# Redesigning an antibody Fv against a RelE/ParE family toxin

## The starting design and how it sits

The target is a bacterial type II toxin-antitoxin system toxin of the RelE/ParE family; toxins of this kind are normally held in check by a partner antitoxin. The binder is an antibody Fv, with a heavy chain variable domain (VH) and a light chain variable domain (VL). Every structure and every outcome described here is computed, and none has been measured in an experiment.

Target sequence: MSSYQFTPQAVEDLFEIWSYIAADDLDAADRVEEAIHTACGFLSDTPLAGRIREDLTALPLRFWIVQPYRNYWIAYHPEKKPLHVIRIIHAARNIPNILR

Starting binder sequence: VH: EVQLQESGPSLVKPSQTLSLTCSVTGDSRSGSFWSWIRKFPGNKLEYMGYIHRGTLDVYHPSLKSRISITRDTSKNQYYLQLNSVTTEDTATYYCARIPRGYWGQGTSVTVSS VL: DIVLTQSPATLSVTPGDSVSLSCRASQSVGTSVHWYQQKSHESPRLLIKYANSPISGIPSRFSGSGSGTDFTLSINSVETEDFGMYFCQQFHRLLLTFGGGTKLEIK

A model of the two together, with the target as the first chain:
């Protein structure tokens, strides 16, 4: 059983990110996807590691910057078991608008 | 180099369950969107669905009530089960990692009494 | 579901002709369209990714264009090995779909 779970929108987010990168470099796309999954595994063990960002949303979400691909943020519910990954967001997008 | 090979029965009776295996050899690193696709007589392709690391399955709406895609990562195998088949399920079945362009050779399945 | 409509269904040409195959989406898919070639008794082969980016090793006579709802695969100076089925596929939404295909055949 997985220690974290993606919402349908988060799966769509991951697919869009992967597809965007894969247009130029399929191996890079796989590496970014793996980094996202590694971060989700880490967050499932350490759910309070991400930051609360009340400036971005009133929802009870925490945010984590994916390493080493710092342009990708994971928005998640820290209190759910398994961990609920809500969105996977490219930092250049308007995050408050995405999270509405 | 990734290689995919489908295996399973070539003939299934109506109302039974079609079970197919996709065996993957070569580079087995992460890849997230392992899928099943079928080609009907008449050359129409249908994307049946895919599995995403076991965290979410996406299936064609017309198949959702009777399809299951699963994996065994220790064997590097992916499975298709299609319940309650009819003659309209007669097709060539492919496993694939899309869009990297890795497709199996396909396995022909006939549903007939 | 996003429906992809390919036209023509069959295209009969002489080797050396230049042709264009059309794929039209029922709603905008941006550039999230792939083109596949499938020859008799073979698995589909990815030719063009993301509307206009050829896969490495694909002959230069193949090119793709379009965005939104209208997409074109062009083959400049068709060769005898190019005959077969051509499919477009969209990746805009999780439920991936294929077009109905265009059969390229010798006249």
């Amino acid at each position: 059983m997985s220690s974290y779970q993606f919402t349908p929108q988060a799966v769509e987010d991951l697919f869009e990110i992967w597809s965007y990168i894969a247009a130029d470099d399929l191996d890079a796309a796989d590496r970014v996807e793996e980094a996202i999954h590694t971060a989700c595994g880490f967050l499932s063990d350490t759910p309070l590691a991400g930051r609360i960002r009340e400036d971005l949303t009133a929802l009870p979400l925490r945010f984590w910057i994916v390493q080493p691909y710092r342009n990708y943020w994971i928005a998640y519910h820290p209190e759910k078991k398994p961990l609920h990954v809500i969105r996977i967001i490219h930092a250049a997008r308007n995050i408050p608008n995405i999270l509405r | 180099e990734v290689q995919l090979q489908e295996s399973g029965p070539s003939l299934v009776k109506p109302s039974q369950t079609l079970s197919l295996t996709c065996s993957v050899t070569g580079d087995s690193r992460s890849g997230s969107f392992w899928s099943w696709i079928r080609k009907f007589p008449g050359n129409k392709l249908e994307y049946m669905g895919y599995i995403h690391r076991g965290t979410l399955d996406v299936y064609h709406p017309s198949l959702k009530s009777r399809i299951s895609i699963t994996r065994d990562t220790s064997k590097n195998q992916y499975y298709l089960q299609l319940n309650s088949v009819t003659t309209e399920d007669t097709a060539t079945y492919y496993c694939a990692r899309i869009p990297r362009g890795y497709w199996g050779q396909g396995t022909s399945v006939t549903v007939s009494s | 579901d996003i429906v992809l409509t390919q036209s023509p269904a069959t295209l009969s040409v002489t080797p050396g002709d230049s042709v264009s195959l059309s794929c039209r989406a029922s709603q905008s898919v941006g550039t999230s369209v792939h083109w596949y070639q499938q020859k008799s008794h073979e698995s589909p082969r990815l030719l063009i990714k993301y509307a206009n980016s050829p896969i490495s090793g694909i002959p230069s006579r193949f090119s793709g264009s379009g965005s939104g709802t209208d997409f074109t695969l062009s083959i400049n100076s068709v060769e005898t090995e190019d005959f077969g089925m051509y499919f477009c596929q969209q990746f805009h939404r999780l439920l991936l779909t294929f077009g109905g295909g265009t059969k390229l055949e010798i006249k």

Residues are numbered sequentially along each chain, not by an antibody scheme. The binder sits mainly on helical residues of the target, with Phe6 contributing from a strand. The target offers two kinds of surface here. One is greasy and aromatic, built around Val11, Leu14, Phe15 and Trp18. The other is acidic, with Asp30, Glu33 and Glu34 close together.

VH covers both. In CDR-H1, Phe33 lies against target Phe15 and Trp18, while Ser32 hydrogen-bonds to Glu33. In CDR-H2, His52 meets Phe6 and Leu14, Arg53 forms a salt bridge with Glu34, and Leu56 touches Val11. In CDR-H3, Arg97 forms a salt bridge with Asp30, Pro99 rests on Trp18, and Arg100 contacts Leu26. VL adds Phe91, Leu94 and Leu96 from CDR-L3, all against target Phe15, while Lys49 and Tyr50 hydrogen-bond to the target backbone at Ala23 and Ser19.

## Step 1: VL Phe91Asn

This edit replaces an aromatic CDR-L3 side chain with a small polar one. Predicted affinity is higher, and Asn91 is carried forward. Both Phe91 and Asn91 contact target Phe15, so the direct contact changes little. Elsewhere, VH Phe33 now also reaches Leu14 and VH Pro99 reaches Ser19, although VH Asp27 comes near the target's own Asp27, a pairing of like charges. The smaller side chain possibly lets its neighbors settle closer.

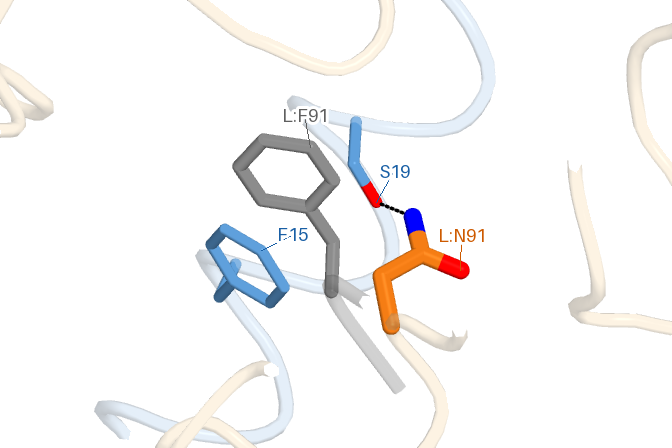
Close-up of VL Phe91Asn with target residues Phe15 and Ser19; the old side chain is gray, the new one orange and the target's residues blue. Dashes in these pictures mark polar contacts in a single prediction; the text follows the consensus of the predictions, so the two can differ.

## Step 2: VH Phe33Ile/VL Leu94Tyr

One edit trims an aromatic ring in CDR-H1 to a branched aliphatic chain; the other puts a ring into CDR-L3. Together they are computed to be unfavorable, and the parent stays. In the parent, VH Phe33 lies against Leu14, Phe15, Trp18 and Glu33, and VL Leu94 covers Val11, Glu12 and Phe15. With both edits, the model no longer settles on a binding pose it trusts, so the new contacts cannot be read. Losing the aromatic partner for Phe15 and Trp18 may contribute, but the two edits are not separated.

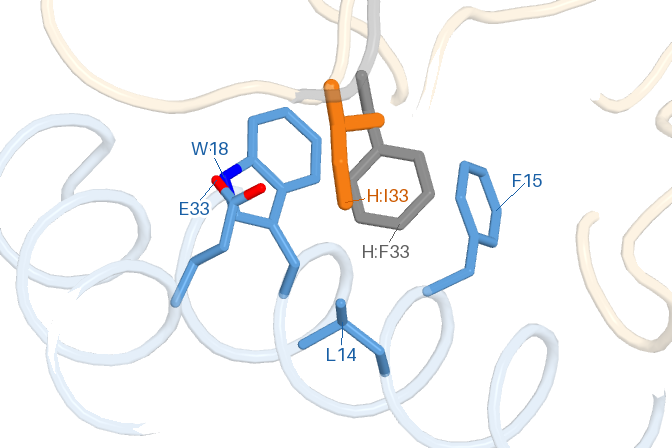
Close-up of VH Phe33Ile with target residues Leu14, Phe15, Trp18 and Glu33.

## Step 3: VH Pro99Leu/VL Asn91Gln

A longer aliphatic side chain enters CDR-H3, and the polar side chain at VL 91 grows longer. The modelled interaction is about as strong as before, and neither edit is kept. VH Pro99 touches Ser19 and Ala23 in the parent, whereas Leu99 reaches Trp18 and Leu26. VL Gln91 keeps Phe15 and adds a hydrogen bond to Ser19. The whole pose shifts, however: VH His52 gains contacts with Glu33 and His37, while VH Phe33 lets go of Leu14 and VH Arg53 loses its hydrogen bond to His37. These gains and losses plausibly offset one another.

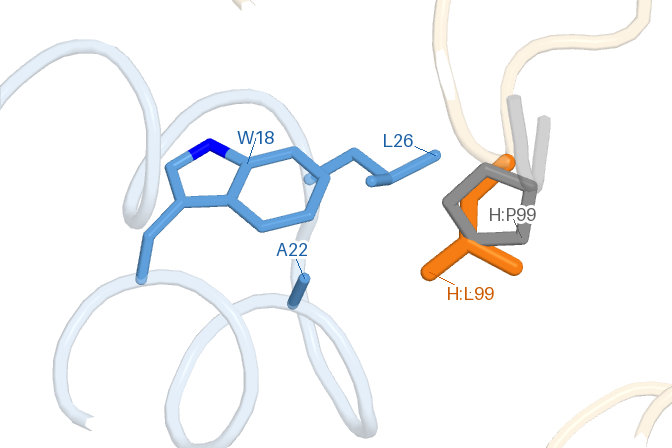
Close-up of VH Pro99Leu, with the old binder laid onto the new pose, and target residues Trp18, Ala22 and Leu26.

## Step 4: VH Arg100Lys/VL Tyr50Val

Here one positive side chain replaces another in CDR-H3, and a CDR-L2 tyrosine becomes a small aliphatic residue. Predicted affinity is lower, so the parent is retained. VH Arg100 hydrogen-bonds to the backbone of Ala23 and lies along Ala22, Ala23 and Asp24; Lys100 keeps only the two alanines. VL Tyr50 hydrogen-bonds to the backbone of Ser19 and Tyr20, and Val50 merely touches Tyr20. Valine's side chain cannot hydrogen-bond, which probably costs something, though the share owed to each edit is unknown.

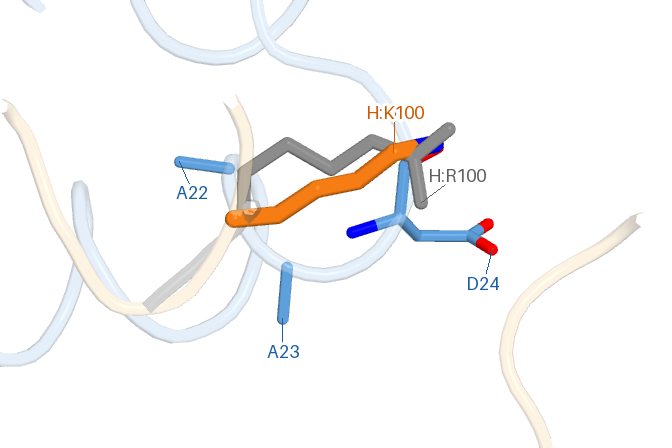
Close-up of VH Arg100Lys with target residues Ala22, Ala23 and Asp24.

## Step 5: VL Tyr50Lys/Leu96Val

Both edits fall in VL: a positive charge enters CDR-L2, and a CDR-L3 leucine is shortened. The prediction barely moves, and the parent stands. Lys50 keeps a hydrogen bond to the backbone of Tyr20 and forms a salt bridge with Asp24, but gives up the bond to Ser19. Val96 still touches Phe15, as Leu96 does. The new charge pairing may make up for the lost hydrogen bond, while VH Arg100 loses its contacts with Ala23 and Asp24.

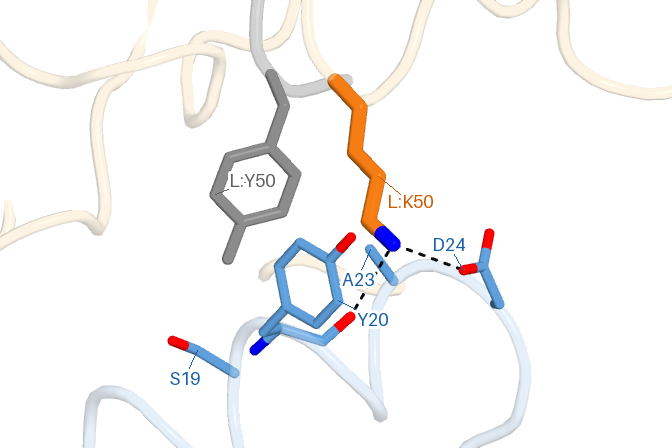
Close-up of VL Tyr50Lys with target residues Ser19, Tyr20, Ala23 and Asp24.

## Step 6: VL His92Lys/Leu94Ile

This step places a lysine in CDR-L3 and swaps one aliphatic side chain for another two positions along. The modelled interaction gets stronger, and both edits join the parent. His92 only grazes Glu12; Lys92 lies loosely near both Glu12 and Glu16, where its positive charge should be welcome. Ile94 keeps its backbone hydrogen bond to Glu12 and its contact with Phe15, but releases Val11. VH Pro99 also regains Trp18. Which edit matters more is not resolved.

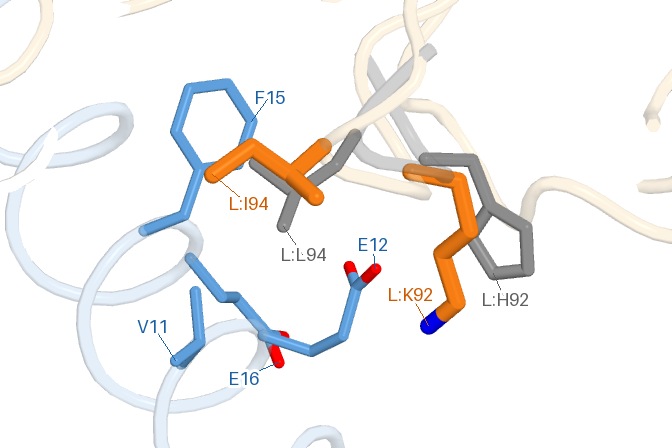
Close-up of VL His92Lys and Leu94Ile with target residues Val11, Glu12, Phe15 and Glu16.

## Step 7: VH Arg100Lys/VL Asn91Phe

Lysine is tried again in CDR-H3, this time alongside a return to phenylalanine at VL 91. The pair is computed to be unfavorable, and neither edit is adopted. VH Arg100 touches Asp24 in the parent, while Lys100 moves to Ala23. VL Phe91 makes only marginal contact with Phe15 and Ser19, where Asn91 sits firmly on Phe15. The result agrees with step 1, in which leaving phenylalanine at this position helps, but the lysine may also contribute.

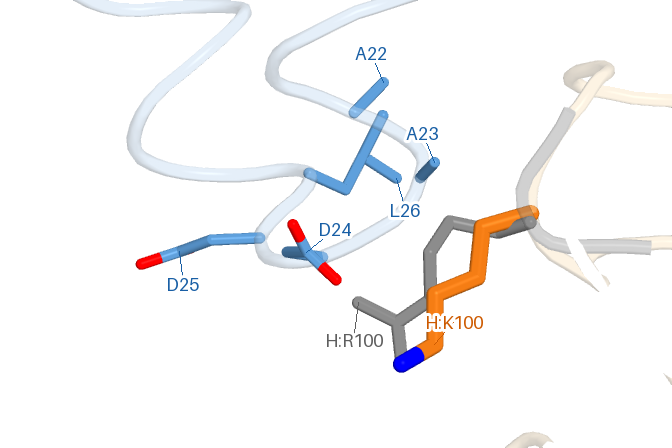
Close-up of VH Arg100Lys with target residues Ala22, Ala23, Asp24, Asp25 and Leu26.

## Step 8: VH Leu56Ile/VL Leu95His

A CDR-H2 leucine becomes its isomer, and a CDR-L3 leucine becomes histidine. Predicted affinity is essentially unchanged, and the parent continues as it was. VH Leu56 rests on Val11; Ile56 makes only slight contact with Phe6, Pro8 and Val11. VL position 95 has no lasting contact with the target either way. The two aliphatic side chains are alike in size and polarity, which fits the small effect.

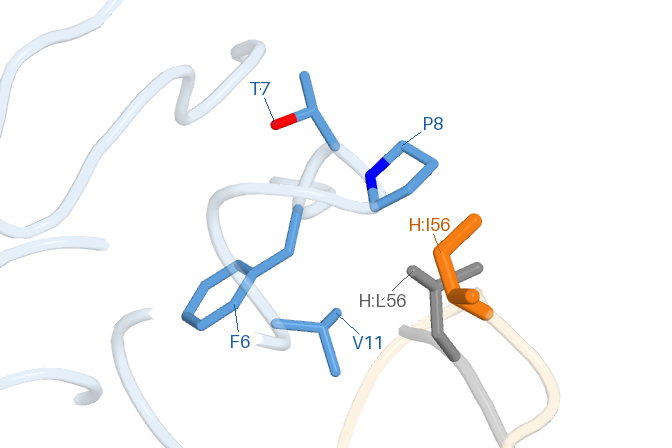
Close-up of VH Leu56Ile with target residues Phe6, Thr7, Pro8 and Val11.

## Step 9: VH His52Met/Pro99Leu/VL Ser32Tyr

Three edits arrive together: a flexible, greasy side chain in CDR-H2, leucine in CDR-H3, and an aromatic ring in CDR-L1. Predicted affinity is far higher, and all three are carried forward. VH His52 touches Phe6 and Leu14, whereas Met52 covers Leu14 and Phe15. VH Leu99 keeps Trp18 but drops Ser19 and Ala22. VL Ser32 has no steady partner, while Tyr32 lies against Ser19 and Tyr20. The pose shifts too, and VH Arg100 gains a hydrogen bond to the backbone of Leu26. More nonpolar and aromatic surface against the target is a likely factor, but the gain belongs to the set.

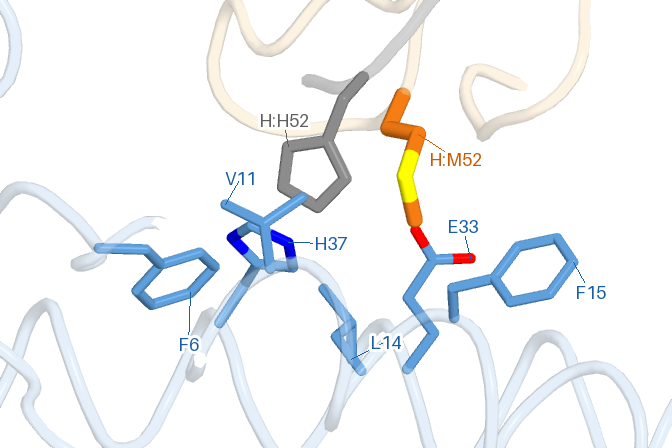
Close-up of VH His52Met with target residues Phe6, Val11, Leu14, Phe15, Glu33 and His37.

## Step 10: VL Arg93Ser

A long positive side chain in CDR-L3 gives way to a small polar one. The modelled interaction stays about level, and the edit is not kept. Both Arg93 and Ser93 only brush Phe15. VL Tyr32 loses Tyr20 and VL Asn91 loses its backbone hydrogen bond to Ser19, with little net effect. Arg93 has no acidic partner in the model, which probably explains why it can be spared.

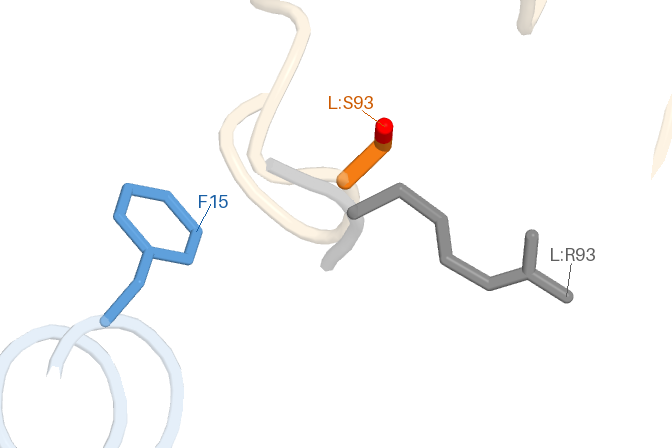
Close-up of VL Arg93Ser with target residue Phe15.

## Step 11: VH Arg53Asn/VL Tyr50Asp

A positive side chain in CDR-H2 becomes neutral, and an acidic one enters CDR-L2. Predicted affinity is lower, and the parent is unchanged. VH Arg53 lies along Glu34 and His37; Asn53 touches Glu33 and His37 instead. VL Tyr50 hydrogen-bonds to the backbone of Ser19 and contacts Ala22 and Ala23, of which Asp50 keeps only Ala23. Removing a positive charge beside glutamates is a plausible cost, although the tyrosine's loss is mixed in with it.

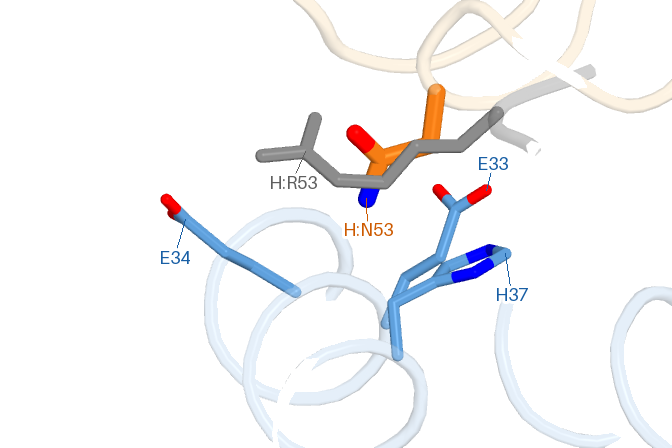
Close-up of VH Arg53Asn with target residues Glu33, Glu34 and His37.

## Step 12: VH Tyr50His/Arg97Phe/Leu99Phe

All three edits are in VH, one in CDR-H2 and two in CDR-H3. Together they make the modelled interaction weaker, and the parent holds. Tyr50 barely meets Phe15, and His50 meets nothing steadily. Arg97 gives up its salt bridge with Asp30, and Phe97 finds no replacement. Phe99 does gain Phe15 while keeping Trp18, but the pose shifts, and Ser32 and Met52 lose their contacts. The missing charge pair is a likely part of the cost.

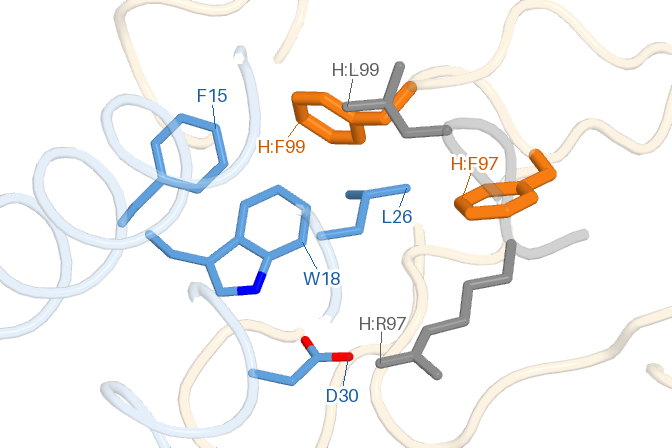
Close-up of VH Arg97Phe and Leu99Phe with target residues Phe15, Trp18, Leu26 and Asp30.

## Step 13: VH Phe33His/Arg100Tyr/VL Tyr50Phe

These edits alter one aromatic residue in CDR-H1, the arginine in CDR-H3 and the tyrosine in CDR-L2. The combination is computed to be unfavorable, and the parent remains. VH His33 hydrogen-bonds to Trp18 and Glu33 but abandons Phe15. VH Tyr100 keeps Leu26 and hydrogen-bonds to Asp27 and Asp30, where Arg100 forms salt bridges. VL Phe50 retains Ala22 and Ala23 but not the hydrogen bond to Ser19. Loss of positive charge beside two aspartates probably hurts, though no single edit can be blamed.

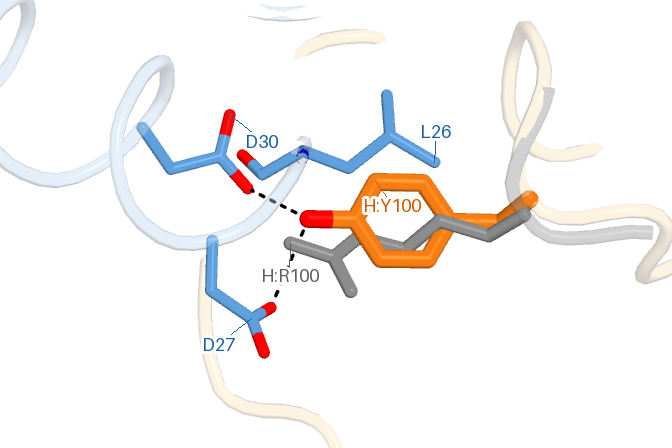
Close-up of VH Arg100Tyr with target residues Leu26, Asp27 and Asp30.

## Step 14: VL Tyr32Gln/Arg93Ser

The CDR-L1 ring is replaced by a polar chain, alongside the serine already seen in step 10. Predicted affinity is lower, and the parent is kept. Tyr32 rests on Ser19 and Tyr20, while Gln32 scarcely reaches Ser19. Because Arg93Ser alone leaves the same parent about level, the loss points to Tyr32Gln. Glutamine lacks the aromatic surface that tyrosine offers to Tyr20, a probable reason.

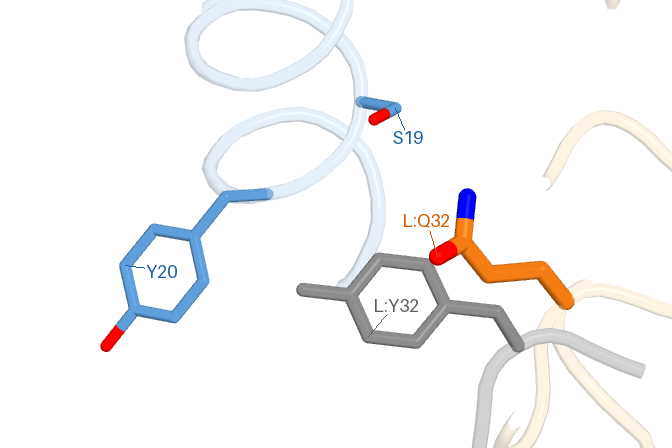
Close-up of VL Tyr32Gln with target residues Ser19 and Tyr20.

## Step 15: VH Ile98Leu/VL Arg93Ser

The CDR-H3 edit exchanges one aliphatic side chain for its isomer, again with serine at VL 93. The modelled interaction gets stronger, and both edits are carried forward. Ile98 has no steady contact with the target, whereas Leu98 lies against Trp18. Since Arg93Ser alone changes little in this parent, the improvement points to Ile98Leu, probably through added nonpolar contact with the tryptophan.

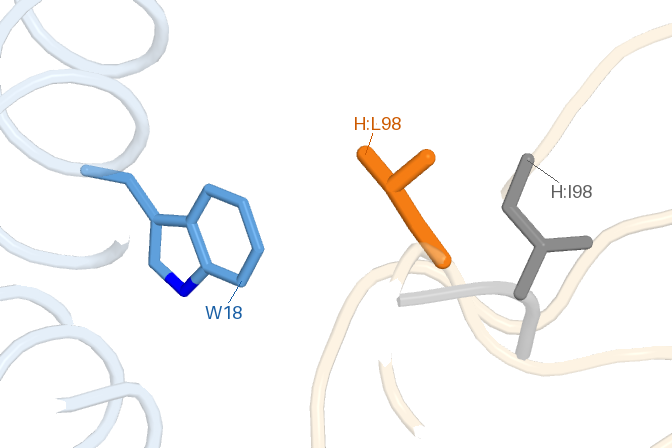
Close-up of VH Ile98Leu with target residue Trp18.

## The final design

The parent after step 15 is the best design overall, with far higher predicted affinity than the start and a confidently modelled interface. It carries VH His52Met, Ile98Leu and Pro99Leu, and VL Ser32Tyr, Phe91Asn, His92Lys, Arg93Ser and Leu94Ile.

Final binder sequence: VH: EVQLQESGPSLVKPSQTLSLTCSVTGDSRSGSFWSWIRKFPGNKLEYMGYIMRGTLDVYHPSLKSRISITRDTSKNQYYLQLNSVTTEDTATYYCARLLRGYWGQGTSVTVSS VL: DIVLTQSPATLSVTPGDSVSLSCRASQSVGTYVHWYQQKSHESPRLLIKYANSPISGIPSRFSGSGSGTDFTLSINSVETEDFGMYFCQQNKSILLTFGGGTKLEIK

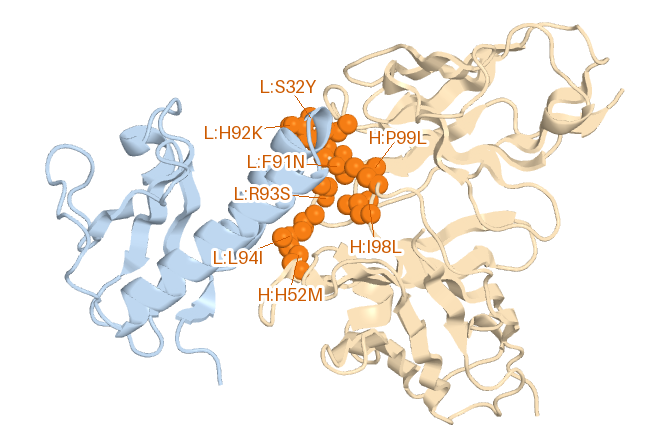
The whole final complex, with the target pale blue, the binder pale orange, and the side chains that differ from the start shown as orange spheres.

## What this target wants from a binder

The predictions favor a nonpolar core with positive charge around it. At the core, VH Phe33 covers target Phe15 and Trp18, and both replacements tried there, isoleucine and histidine, come in losing combinations. VH Leu98 and Leu99 add nonpolar cover on Trp18. The case for Leu98 is the clearer one; leucine at 99 is neutral in one combination and part of a large gain in another. VH Met52 shares in that same gain. Leucine and valine both seem acceptable at VL 96, and isoleucine serves well at VL 94.

Around the core, the target's acidic residues favor arginine. VH Arg53 pairs with Glu34, Arg97 with Asp30, and Arg100 with Asp27 and Asp30. Every replacement tried at these positions belongs to a weaker combination, including lysine at 100 on two occasions, though never in isolation. Lysine at VL 92, near Glu12 and Glu16, is promising on the same grounds.

On the VL side, Tyr32 is well supported and glutamine is a poor substitute. Tyr50 is best kept for its hydrogen bond to the backbone of Ser19: valine, aspartate and phenylalanine all appear in weaker designs, while lysine, which can pair with Asp24, holds level. At VL 91, asparagine is favored over phenylalanine, so more aromatic surface is not always better. VL 93 appears free to vary between arginine and serine.

The patterns to avoid are giving up positive charge beside the acidic residues, trimming the aromatic residue at VH 33, and trading away VL Tyr32.